What shapes a miniprotein binder against a RelE/ParE family toxin

The target is a type II toxin-antitoxin system RelE/ParE family toxin from Nitrospirota.

Target sequence: MGWEVWLYQSVRGDSPIEAFLDDLPIKARAKCIAYLEALEEHGFELPRSFIAKLRGNIWELRPEWAGTEYRLFYVAMVGRRFVVLHAITKKSQKVKAKDIELAEARHNEILERWHHETTPPIRPRTE

Starting binder sequence: MKKKEKKKEEMEGLKEIEEIFKSAEGEDEEYRFEAVLLIIKVAKKYKFSKKKIREIVKEYMEYRGLSDDSEDLKDALDLVDISMLFDQ

Predicted complex (target, then binder):
């Protein structure tokens, strides 16, 4: 029994995470997809080279390709779901506070939108 | 699972993977890693060992002309290792 990975979706129906992945070099994108699939399969059992807890409920997934590090920020939500909130190419040795704050803000936005009939706040990673 | 049933399932898995090899012939270089991920998914479905899956991916890369000491082979094998993190 695995997890499902979902992506944050804006009120207009766009996912910034999908846009981020689509803009990556094809090999980097394949690497990120493999990491997301590993997250679906293993969840919190993944080793620290794959995942790390940041603060509050925010976690990071840590793909790497050709010396470039990527970070996908996610939260666990009801129904054995991980929701990816924000994604970056890491430019420094530390994840910046603004990126963690954006992930937290998107998580709060999802919770606020959860019961509305408008555009859903999350979408499945594979559709 | 009996030995004969495992051999039959292995043959079916290899046949399905061969179709992936063939379907990728017309694709440009940018989409080759999507085929690697699909090959790994199918091979895991048929319960091939990590060692066998690495061999299959290497054969795919040879089929595409990318098996020499290029970073492409290394990158493809890294996908196997990630996908089979806890397997042998």

All structures and outcomes here are predicted by a model, and none comes from an experiment.

Q: What do Phe33Tyr and Glu71Phe together do to the binder's predicted binding?

A: They impair it, and the starting design remains the parent sequence. Before the change, binder Phe33 rests against target Lys27, which Glu71 only grazes. Afterwards the model cannot place the binder reliably, so there are no new contacts to explain the loss or assign it to either substitution.

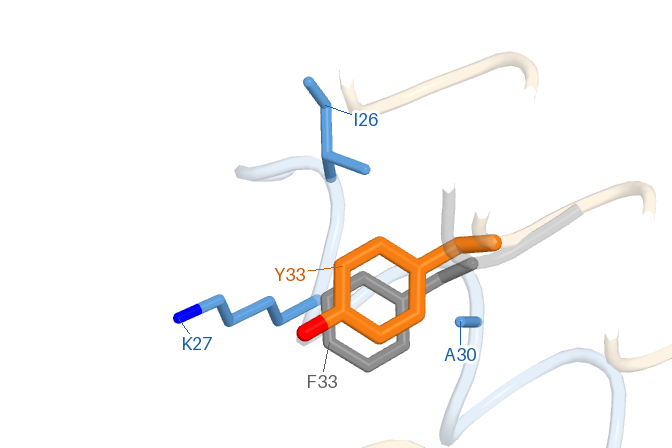
Phe33Tyr beside target Ile26, Lys27 and Ala30, with the old side chain in gray, the new one in orange and target residues in blue. Only one of the repeated predictions is pictured each time, with dashes for its possible hydrogen bonds; only those that persist from model to model count as bonds in the text.

Q: How does Lys7Glu affect predicted affinity for the target?

A: It has no discernible effect and is not kept. Position 7, in the binder's first helix, makes no lasting contact with the target with either charge. Binder Phe33 picks up contacts with target Ile26 and Ala30, without apparent benefit.

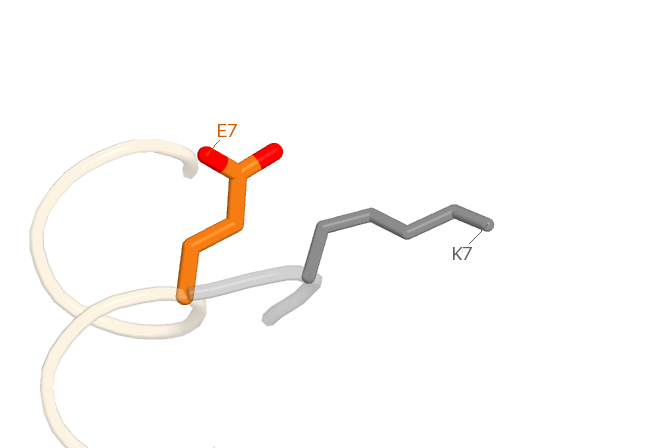
Lys7Glu, with no target residue near enough to draw.

Q: Is the effect of Asp78Glu with Leu85Val on predicted affinity positive, negative or null?

A: Positive, and this design becomes the parent sequence. In the binder's fourth helix, Asp78 hardly reaches target Lys31, whereas the longer Glu78 lies along it and forms a salt bridge. In the loop that follows, Val85 keeps leucine's contacts with target Pro47 and Phe50. Binder Leu37 also gains target Ala34, and binder Phe86 gains Pro47. The salt bridge is a plausible cause, but neither substitution is tested alone.

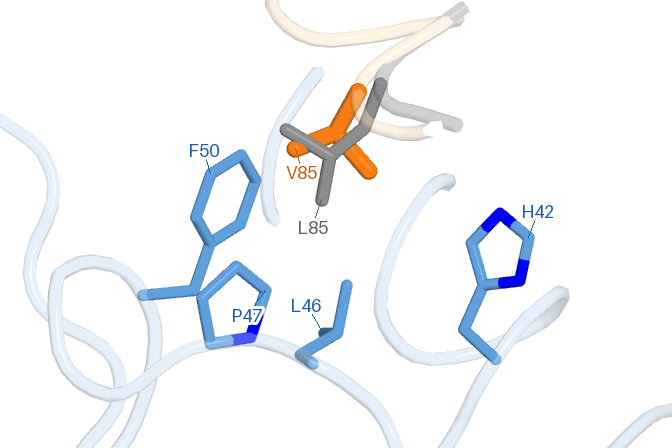
Leu85Val with target His42, Leu46, Pro47 and Phe50.

Q: Consider Ser83Ile. Does it raise, lower or preserve predicted binding?

A: It raises it and is carried forward. Ser83, in the fourth helix, only brushes target Glu41, while isoleucine settles against target Ala34 and Glu37. The larger nonpolar side chain probably covers surface that serine leaves open, outweighing a lost hydrogen bond between binder Asp75 and target Trp65.

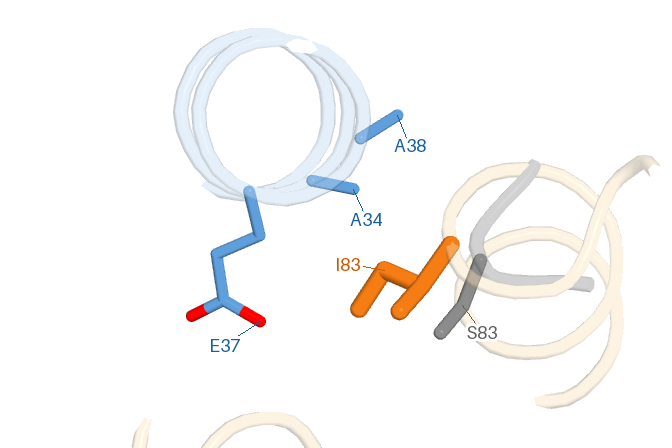
Ser83Ile with target Ala34, Glu37 and Ala38.

Q: What does Phe86Tyr do to modelled binding?

A: It leaves it about the same, so phenylalanine stays. This loop residue lies against target His42, Glu45, Leu46 and Pro47. Tyrosine adds a hydrogen bond to the Glu45 backbone but gives up Leu46, and the two changes may cancel.

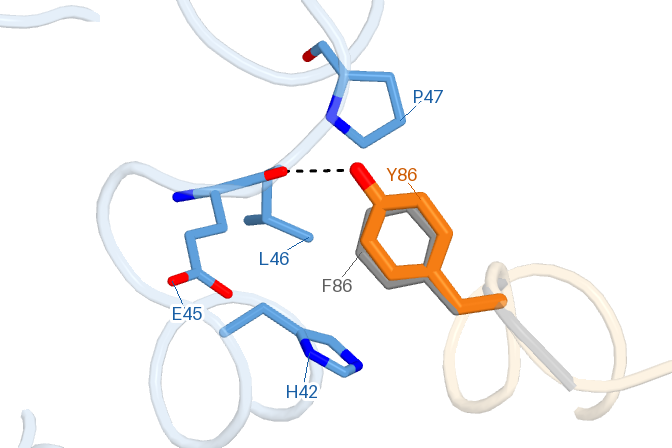
Phe86Tyr with target His42, Glu45, Leu46 and Pro47.

Q: How does predicted affinity respond to Glu30Gly with Phe33Leu?

A: It decreases, and both are discarded. In the parent sequence, these residues of the second helix both touch target Ile26. Glycine all but loses that contact, and Leu33 trades it for target Ala30 while keeping Lys27. Binder Asp75 also stops leaning on Lys27. Uncovering Ile26 may be costly, and glycine tends to destabilize helices, but the two substitutions cannot be separated here.

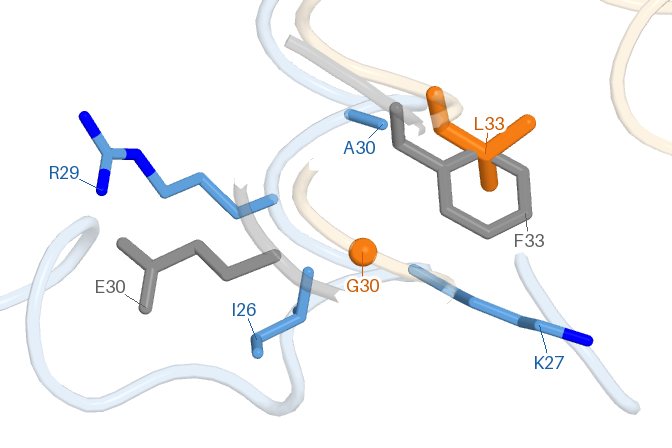
Phe33Leu and Glu30Gly with target Ile26, Lys27, Arg29 and Ala30.

Q: Is the predicted effect of Glu29Asp with Leu37Gln positive, negative or null?

A: Strongly negative, and the parent sequence stands. Binder Glu29 scarcely meets target Ile26, but Leu37, also in the second helix, sits on the nonpolar patch of target Ala30, Ile33 and Ala34. The new design has no trustworthy bound arrangement. A polar amide on that patch is the likelier cause, although this is an inference from the old contacts alone.

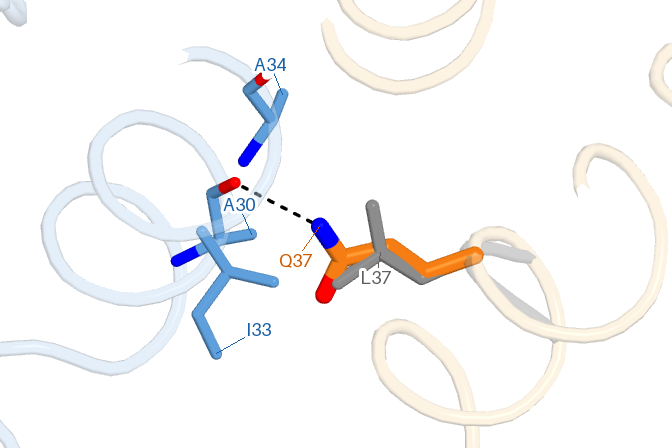
Leu37Gln with target Ala30, Ile33 and Ala34.

Q: Consider Glu18Lys with Asp68Val. Do they raise, lower or preserve computed binding?

A: They raise it, and both enter the parent sequence. Neither position 18, in the first helix, nor position 68, in a loop, has a consistent contact with the target before or after. The contacts do not explain this gain.

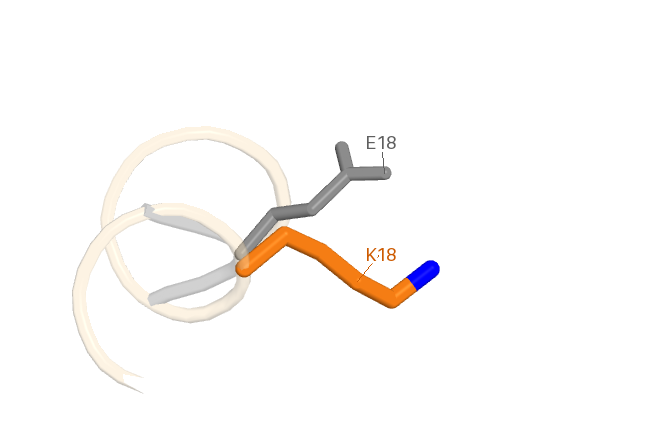
Glu18Lys, with no target residue within drawing range.

Q: What do Phe33Leu and Glu78Gln do to predicted binding?

A: They impair it and are dropped. Leu33 keeps target Lys27 and adds Ala30. Gln78 still lies along target Lys31, but a neutral hydrogen bond replaces the salt bridge. Losing the charge pair could explain the decline. However, leucine at 33 also appears in an earlier unfavorable design, so either substitution may be responsible.

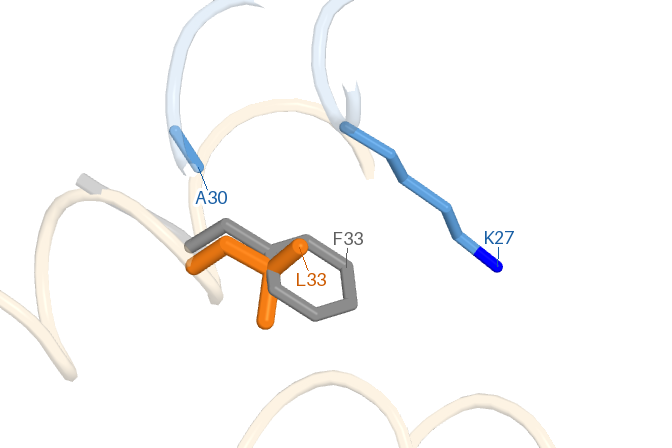
Phe33Leu with target Lys27 and Ala30.

Q: How does Ile82Val affect expected affinity?

A: There is no discernible effect, and isoleucine is retained. Both side chains reach from the fourth helix to target Lys31, Ala34, Tyr35 and Phe50. Valine has the same branching with one carbon fewer, which appears sufficient for this largely nonpolar site.

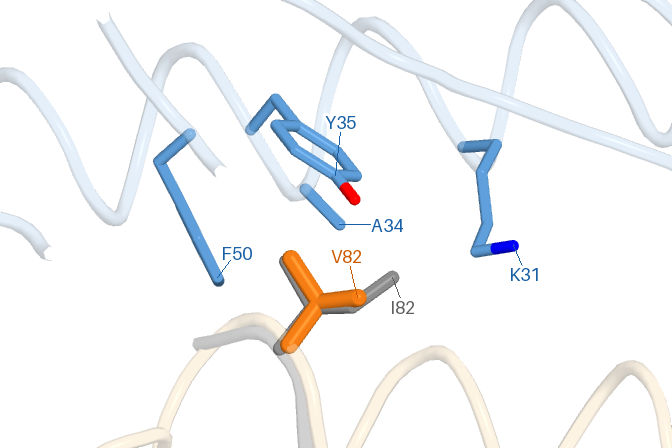
Ile82Val with target Lys31, Ala34, Tyr35 and Phe50.

Q: Is the effect of Glu25Lys with Glu34Tyr on predicted affinity positive, negative or null?

A: Positive, and the pair joins the parent sequence. Loop position 25 makes no stable contact in either form. In the second helix, Glu34 forms a salt bridge with target Arg29. Tyrosine hydrogen-bonds to that arginine instead and lays its ring against target Ile26 and Ile33. Adding nonpolar contact while keeping a polar partner probably helps, though a contribution from Lys25 cannot be excluded.

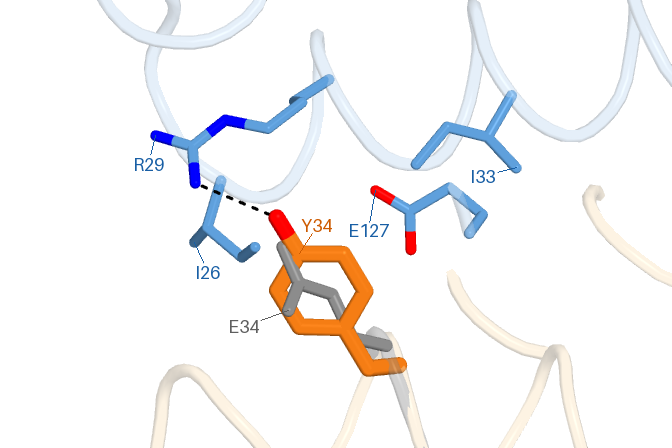
Glu34Tyr with target Ile26, Arg29, Ile33 and Glu127.

Q: Consider Phe33Ile. Does it raise, lower or preserve modelled binding?

A: It roughly preserves it, and Phe33 stays. Isoleucine touches target Ile26 and Lys27 as phenylalanine does, suggesting that an aromatic ring is not essential here. Binder Tyr34 loses target Ile33 and binder Leu37 loses target Ala34, at no evident cost.

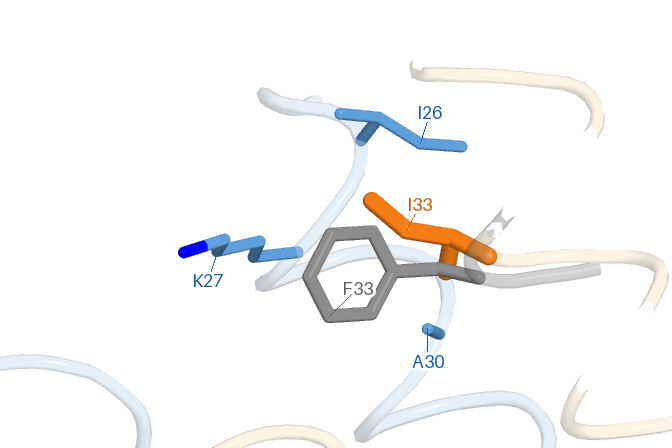
Phe33Ile with target Ile26, Lys27 and Ala30.

Q: What do Phe33Ile and Val36Thr do to predicted binding?

A: They leave it essentially unchanged and are not adopted. Position 36, in the second helix, does not engage the target as either residue. Binder Ile33 keeps target Ile26 but releases Lys27, and binder Tyr34 and Leu37 lose the same contacts as with Phe33Ile alone. Binder Glu29 now meets Ile26 and forms a salt bridge with Lys27, which may compensate.

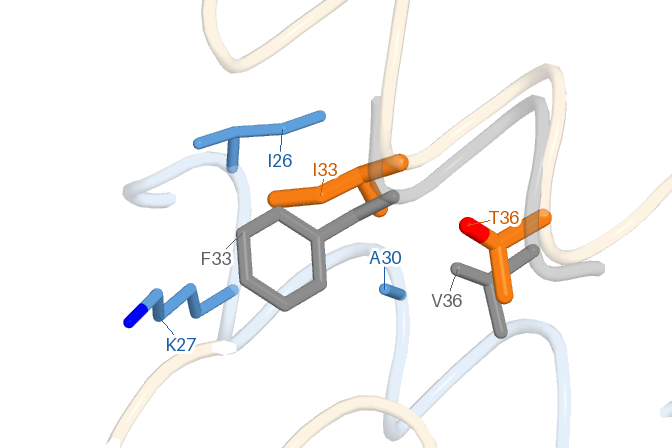
Phe33Ile and Val36Thr with target Ile26, Lys27 and Ala30.

Q: How do Phe33Ile and Lys41Arg affect predicted affinity?

A: They have no discernible effect, so the parent sequence is unchanged. Binder Ile33 holds target Ile26 and Lys27, with the same losses at binder Tyr34 and Leu37. Further along the second helix, Lys41 only skims target Glu37, while arginine forms a salt bridge with it. Since Phe33Ile alone is neutral, this bridge seems to add little, perhaps because water competes for both charges.

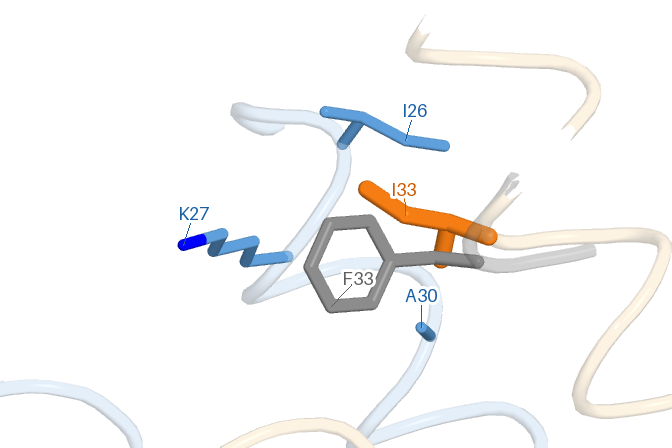
Phe33Ile near target Ile26, Lys27 and Ala30.

Q: Is the predicted effect of Phe33Ile with Lys44Val positive, negative or null?

A: Negative, and neither is kept. Lys44, in the second helix, forms a salt bridge with target Glu41, which the short, uncharged valine hardly reaches. Binder Ile33 moves from target Ile26 and Lys27 to Ala30. Binder Lys41 comes close to the similarly charged target Arg125, and binder Ile83 gains a backbone hydrogen bond to target His42. Because Phe33Ile is tolerated alone, Lys44Val is the likelier cause.

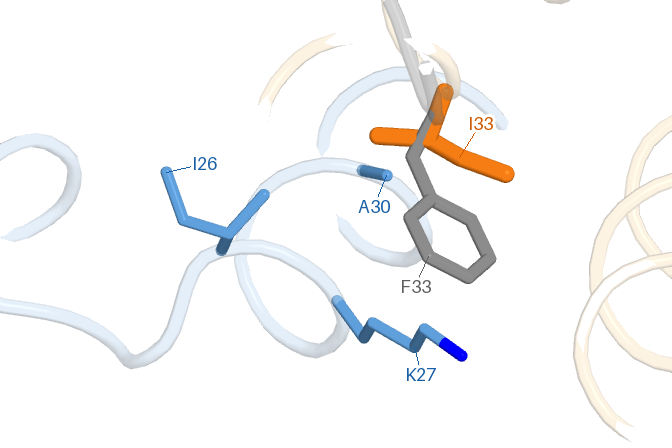
Phe33Ile alongside target Ile26, Lys27 and Ala30.

Q: Consider Met11Glu with Lys44Val. Do they raise, lower or preserve predicted binding?

A: They lower it and are set aside. Position 11, in the first helix, has no regular target contact either way. Val44 again forfeits the salt bridge to target Glu41, binder Lys41 again approaches target Arg125, and binder Phe86 loses target Leu46. The same decline with a different accompanying substitution strengthens the inference that Lys44 matters.

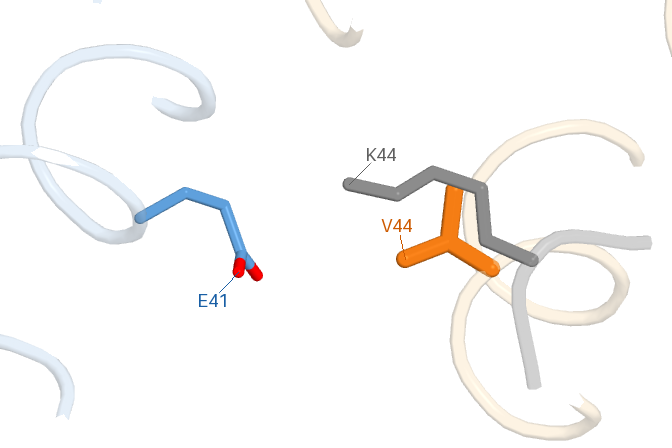
Lys44Val with target Glu41.

The best design overall carries Glu18Lys, Glu25Lys, Glu34Tyr, Asp68Val, Asp78Glu, Ser83Ile and Leu85Val. It is predicted to bind far better than the starting design, and its interface is modelled with confidence.

Final binder sequence: MKKKEKKKEEMEGLKEIKEIFKSAKGEDEEYRFYAVLLIIKVAKKYKFSKKKIREIVKEYMEYRGLSVDSEDLKDALELVDIIMVFDQ

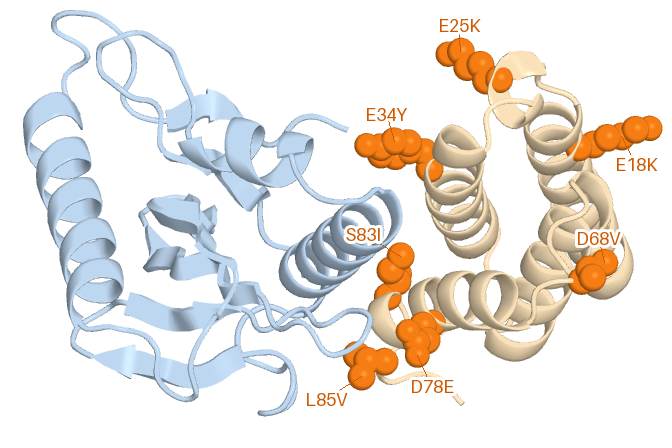
The whole final complex, with the target in pale blue, the binder in pale orange and side chains that differ from the start as orange spheres.

The predictions favor a binder whose second and fourth helices cover the target's helical surface from Ile26 to His42 with nonpolar side chains. Binder Leu37, Leu79 and Ile83 surround target Ala30 and Ala34, and isoleucine serves better than serine at 83. Binder position 82 accepts isoleucine or valine against target Tyr35 and Phe50, and position 33 accepts phenylalanine or isoleucine against Ile26 and Lys27. Tyrosine at 34 suits the mixed surface of target Ile26, Arg29 and Ile33. In the binder's terminal loop, Val85 and an aromatic residue at 86 cover the region around target Pro47.

Around these contacts, the favored design matches the target's charges. Binder Asp72 and Asp75 pair with target Lys27, binder Glu78 with target Lys31, and binder Lys44 with target Glu41. An added polar bond from binder position 41 or 86 brings no clear predicted gain.

The predictions argue against removing the positive charge at binder position 44 or making Leu37 polar. More tentatively, they disfavor glycine at 30, leucine or tyrosine at 33, phenylalanine at 71 and a neutral residue at 78. Each of these warnings rests on designs with two substitutions, so none is established on its own.